Target, an Hfq-related domain-containing protein from Acidobacteriota: MAGKISQAKAPDHTFQEVRYLQRLIDDQVPVRVRLSDDQEVEGMIEFYDARFIRLTRKGSPNLFLFKQDIKYLYEMP

Starting design, an 88-residue minibinder: SAAIARLRAALDENTTDLEPLFREKMFNYIAAFYEYVIEEGLEFDSEEDVYESLLEFREEAIEYGLFSKRTLRRIARIFFSFLELLRQ

Predicted complex (target, then binder):
């Protein structure tokens, strides 16, 4: 397998990630979000852009999270 | 412009339950959509027609963020009501 020489960004998977996120939003897939202080919050993504995620939560206040404070997020079973 | 100011007012009147930052995101989106509508010469007979056009527009509006279909339907309702007022 030929390796890439540069640290060129992988532009095509960025568009695929946007489509994936849009599907998570459209289908209201529950997610868990790990924050930079190691707290976890759970909810559904209602809005997503370059800086923010709006997370709606059942029985708890909705959160407007800075993406810079998110370590990772994943779909909940 | 006067149309954009009216659009802002319509959005604000219909989103008092939402956080200011989210309302700002919605306004940027609906304002961009208004410019798209004018540029393309689009006309709408119903809220559903607006919603369907918003679904097509979102492929060109990724920089404004990803919204749920529920929020886009709300935007469509606000936008159609705004258009009805302009026709008066």

The site comprises the target's helical residues Q22, I25 and D26, its strand residues E46, F47, Y48, F52, R54 and F64, and the loop residue D49. Every structure and binding effect described here is computed, not measured.

In the starting design, L21, F22 and K25 of binder helix 2 cover the target's F47, F52 and F64. The binder loop from L66 to S68 forms backbone hydrogen bonds with the target's Y48 and E46. Salt bridges link binder E19 to target R54, K25 to D49, R58 to D26 and R70 to E46. All mutations are in the binder, and each mutant is built from the best design so far and compared with it.

The first mutant changes D to E at position 12 and T to E at position 71. Per the model, the pair probably impairs recognition of the target. Position 12, in helix 1, has no steady contact with either side chain. In helix 4, T71 hydrogen bonds to the target's E46, whereas E71 puts a negative charge beside it, and the backbone bond from binder S68 to E46 is lost. Repulsion is the likely cause, although the mutations are not tested separately.

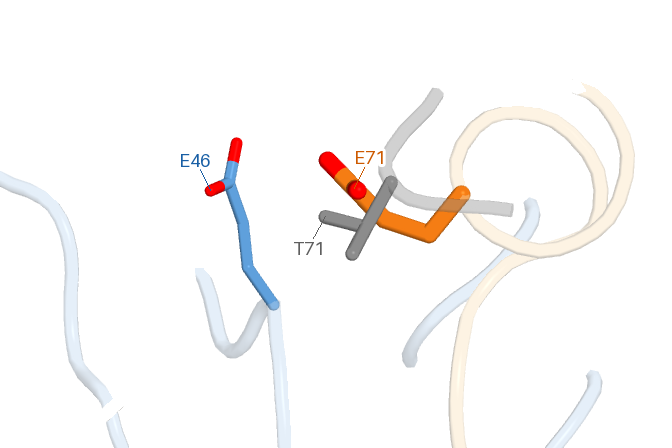
T to E at position 71 near the target's E46, with the old side chain in gray, the new one in orange and target residues in blue. Dashes in these pictures mark polar contacts in a single prediction; only those that persist from model to model count as bonds in the text.

R to M at position 70, set against the best design so far, is predicted to be about equivalent. R70, in helix 4, forms a salt bridge with the target's E46, while the uncharged methionine finds no steady partner. The bridge seems dispensable on its own, perhaps because binder S68 and T71 also engage E46. Arginine is retained.

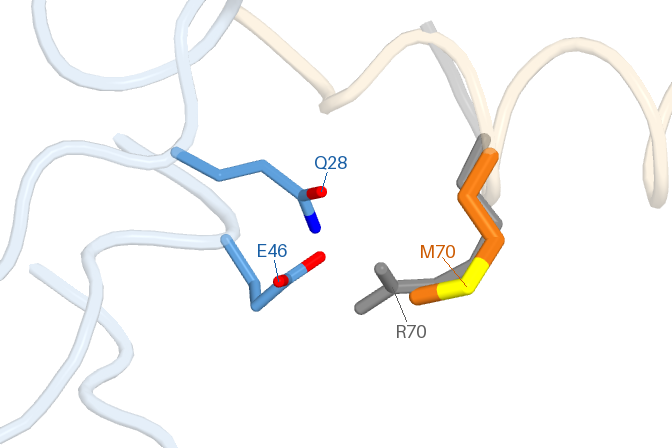
R to M at position 70, with the target's Q28 and E46.

R to H at position 58 yields no appreciable change in predicted binding. From helix 3, R58 rests against the target's Q22 and pairs with D26. The shorter, mostly neutral histidine only grazes Q22 and makes no salt bridge. This charge pair also appears expendable when removed alone, and the mutation is not carried forward.

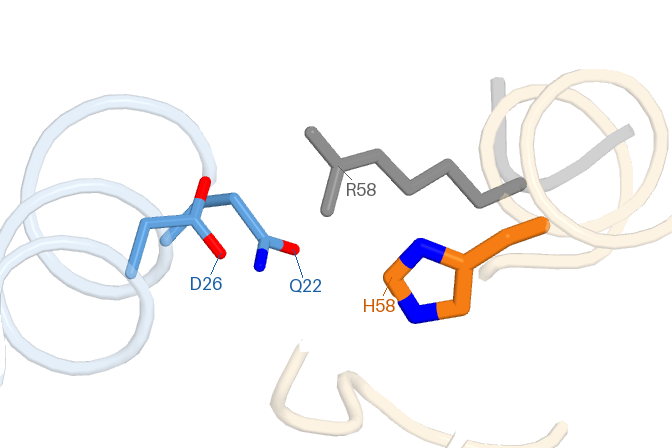
R to H at position 58, with the target's Q22 and D26.

K to Q at position 25 amounts to a large downgrade in predicted binding. K25, in helix 2, lies against the target's F47 and F52 and forms a salt bridge with D49. The mutant cannot be placed on the target reliably, so its contacts are unknown. Lysine plausibly suits this spot because it offers both a long aliphatic stem for the rings and a positive tip for the aspartate, while glutamine is shorter and uncharged.

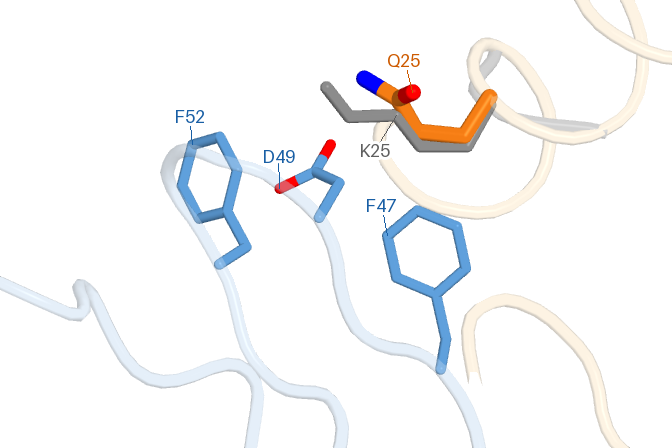
K to Q at position 25, overlaid on the earlier design's pose, with the target's F47, D49 and F52.

In this binder, R to A at position 58 together with R to F at position 70 sharply reduces predicted binding. The salt bridges to the target's D26 and E46 are no longer possible, and no dependable binding mode emerges. Since each arginine can be replaced singly, losing both may be what matters. Alanine and phenylalanine differ from the earlier replacements, however, so either could be harmful in itself.

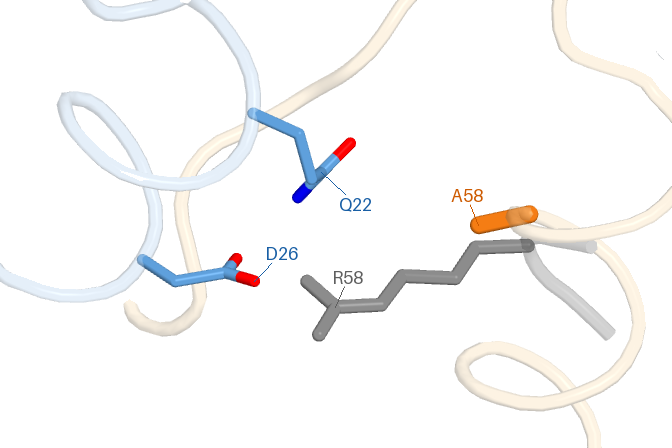
R to A at position 58, with the target's Q22 and D26.

According to the model, F to L at position 22 probably weakens recognition of the target. The binder's F22, in helix 2, spans the target's F47, R54 and F64, but leucine reaches only F64. Binder L21 and L66 also lose some packing. A short, branched side chain seems to cover too little of this surface.

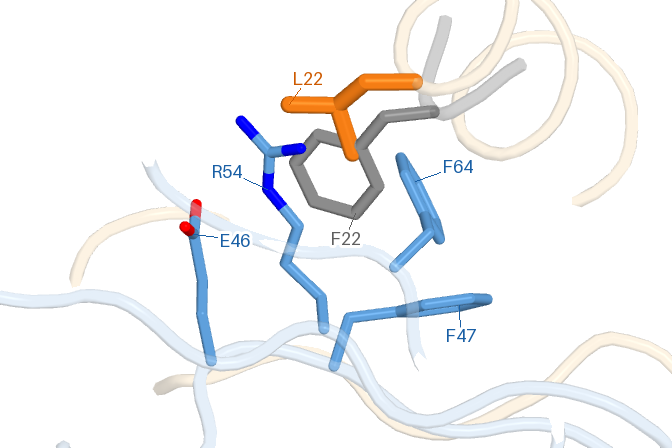
F to L at position 22, with the target's E46, F47, R54 and F64.

E to K at position 19 with I to M at position 62 is computed to be weaker than the best design so far. Originally, the loop residue E19 pairs with the target's R54, and I62 in helix 3 touches the target's V18. The mutant's placement is too uncertain to give new contacts. A lysine facing an arginine is the more obvious liability, but the methionine may contribute.

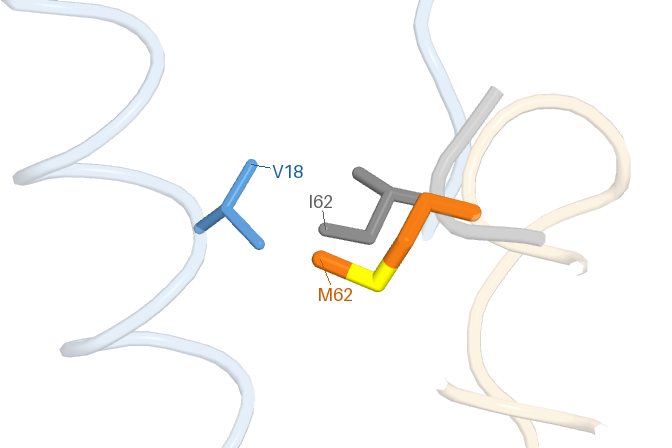
I to M at position 62, with the target's V18.

E to S at position 39 gives a much worse predicted binder. E39, in helix 2, has no steady contact with the target, yet the mutant has no trustworthy docked structure. The contacts do not explain this result. Serine favors helices less than glutamate does, so an effect on the binder's own fold is one possibility.

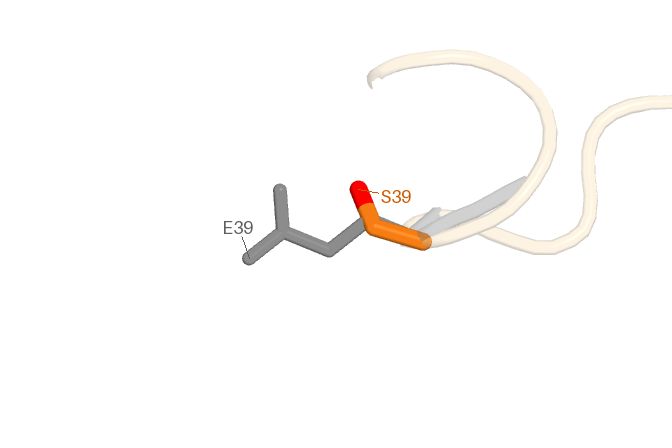
E to S at position 39, overlaid on the earlier design's pose, with no target residue close enough to be drawn.

L to F at position 21 combined with S to I at position 68 is a major step down in modelled binding. Binder L21 sits against the target's F52 and F64, and S68 hydrogen bonds to E46 through both backbone and side chain. How the mutant would dock is unresolved. Isoleucine lacks the hydroxyl and may crowd the loop, while phenylalanine may be too bulky for its site; the two effects cannot be separated.

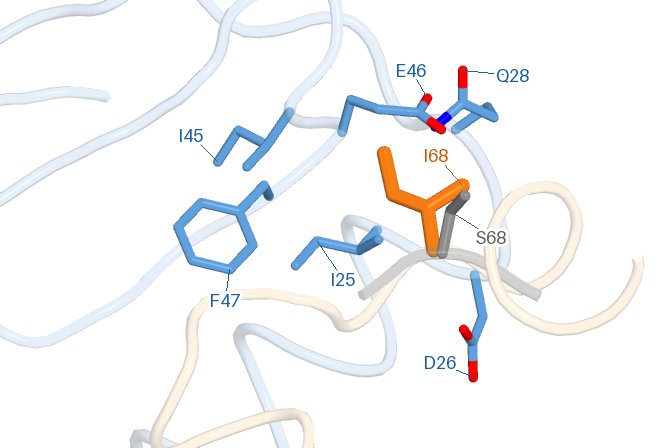
S to I at position 68, overlaid on the earlier design's pose, with the target's I25, D26, Q28, I45, E46 and F47.

In this binder, L to Y at position 66 boosts predicted binding. The loop leucine contacts the target's V18, L21, Q22, I25 and Y48. Tyrosine gives up V18 and L21 but keeps the rest, including the backbone bond to Y48, and now both packs against D26 and hydrogen bonds to it. A ring with a hydroxyl appears well matched to a nonpolar patch with an acidic rim. This mutant becomes the best design so far.

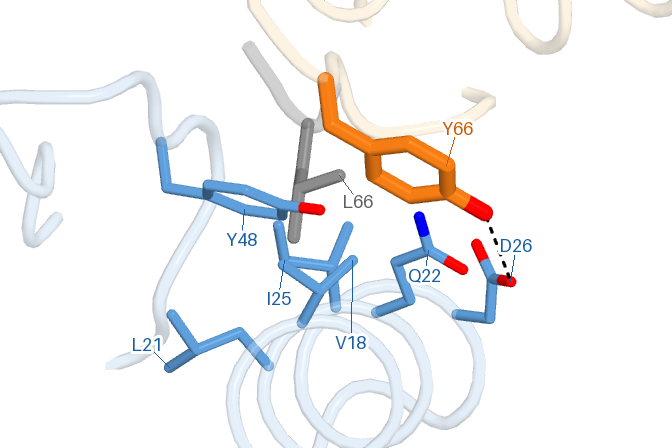
L to Y at position 66, with the target's V18, L21, Q22, I25, D26 and Y48.

Per the model, T to I at position 71 probably enhances recognition of the target. With Y66 in place, T71 only brushes the target's E46, and isoleucine does the same, so the contacts leave the gain unexplained. Isoleucine may support helix 4 better, and unlike the glutamate tried earlier it brings no negative charge near E46. The mutation is carried forward alongside Y66.

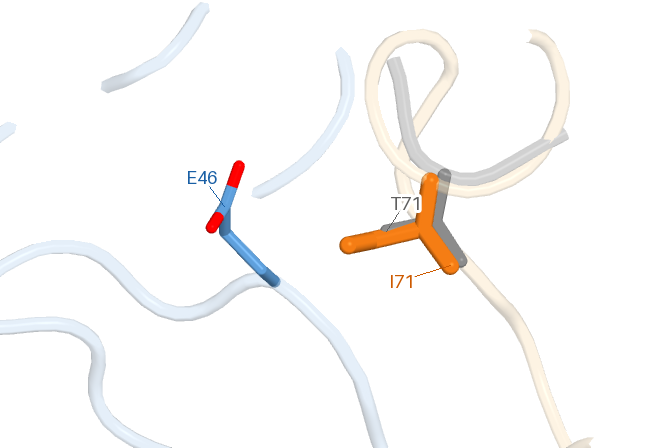
T to I at position 71, with the target's E46.

Y to Q at position 64 is roughly on a par with the best design so far in predicted binding. Both side chains at this helix 3 position make only marginal contact with the target's F47, which suggests that the ring adds little to the interface. Tyrosine stays.

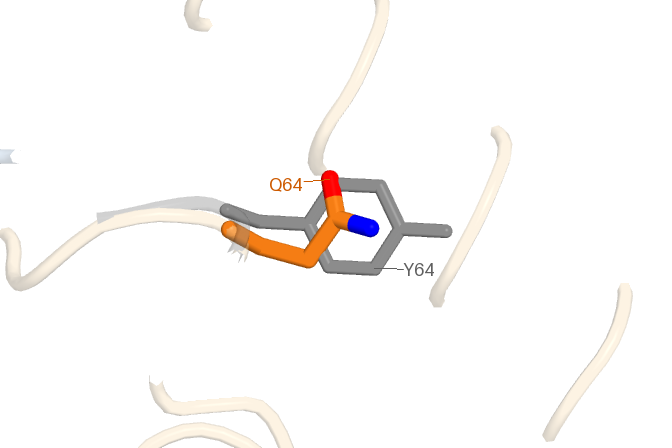
Y to Q at position 64, with no target residue close enough to be drawn.

F to K at position 22 plus R to W at position 70 makes for a far worse predicted binder. K22 still lies against the target's F47 and F64 and gains a salt bridge with E46, but it places a positive charge near R54, which phenylalanine packed against. W70 loses the arginine's bridge and scarcely reaches E46, and binder S68 loses its side-chain hydrogen bond there. Given that methionine is tolerated at 70, the charge at 22 is suspect, though tryptophan's bulk may also matter.

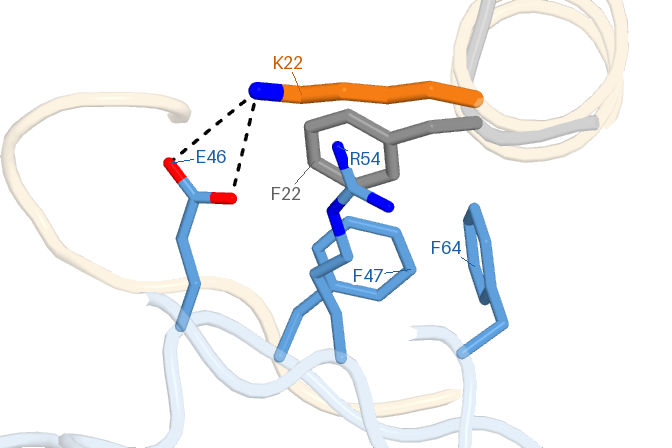
F to K at position 22, with the target's E46, F47, R54 and F64.

F to Y at position 67 can be regarded as neutral for predicted binding. Either ring at this loop position rests on the target's F47, and the added hydroxyl finds no hydrogen-bonding partner on the target. Binder I71 gains some packing against E46 without evident benefit, and phenylalanine is kept.

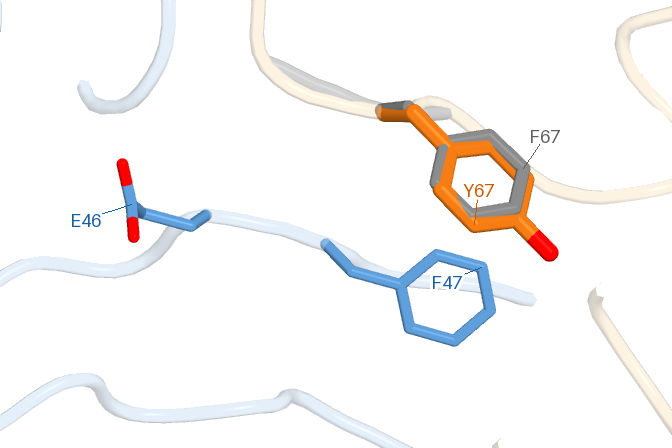
F to Y at position 67, with the target's E46 and F47.

In this binder, E to D at position 19 with F to M at position 22 improves predicted binding. D19 preserves the salt bridge to the target's R54 with a shorter side chain. M22 loses the target's F47 but keeps F64 and, unlike leucine, R54, while binder I71 now packs against E46. Contact with R54 may therefore matter more at position 22 than contact with F47. Neither mutation can be credited alone, and both enter the best design so far.

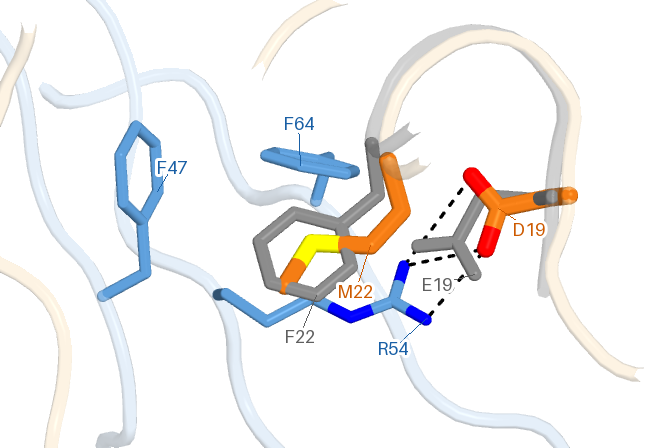
F to M at position 22 and E to D at position 19, with the target's F47, R54 and F64.

The model indicates that R to K at position 58 with S to E at position 68 probably impairs recognition of the target. K58 does not maintain the salt bridge to the target's D26. E68 keeps the backbone bond to E46 and adds packing against the target's I25 and Q28, but the serine's side-chain hydrogen bond disappears, as does the bridge from binder R70 to E46. Because histidine is tolerated at 58 in the starting design, the acid beside E46 is the likelier cause. The loss of both bridges also recalls the double arginine mutant.

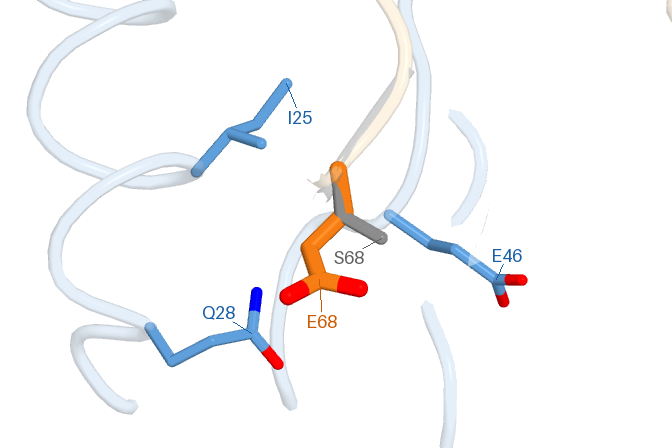
S to E at position 68, with the target's I25, Q28 and E46.

The best design overall carries E to D at position 19, F to M at position 22, L to Y at position 66 and T to I at position 71. It is predicted to bind far better than the starting design, and its interface is modelled with confidence.

Final design: SAAIARLRAALDENTTDLDPLMREKMFNYIAAFYEYVIEEGLEFDSEEDVYESLLEFREEAIEYGYFSKRILRRIARIFFSFLELLRQ

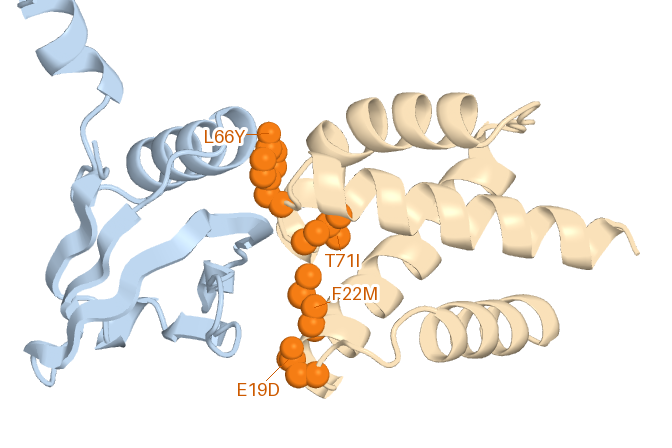
The whole final complex, with the target in pale blue, the binder in pale orange and the side chains that differ from the start as orange spheres.

Against this target, the predictions favor a binder that covers the aromatic strand surface and complements the charges around it. On helix 2, that means lysine at 25 to cross the target's F47 and meet D49, leucine at 21 against F64, and an uncharged side chain at 22 long enough to reach R54 and F64. An acid at 19 pairs with R54, and aspartate there with methionine at 22 is the preferred combination. In the loop, the predictions favor tyrosine at 66 to engage the target's I25, D26 and Y48, an aromatic ring at 67 on F47, and serine at 68 to hydrogen bond with E46, followed by isoleucine at 71.

Binder position 64 tolerates glutamine, and either arginine at 58 or 70 can be replaced, but keeping at least one of their salt bridges looks prudent. The predictions disfavor glutamine at 25, leucine at 22 and serine at 39, even though the last lies outside the interface. On the evidence of paired mutations, they also argue against acids near the target's E46 and positive charges at 19 or 22, beside its R54.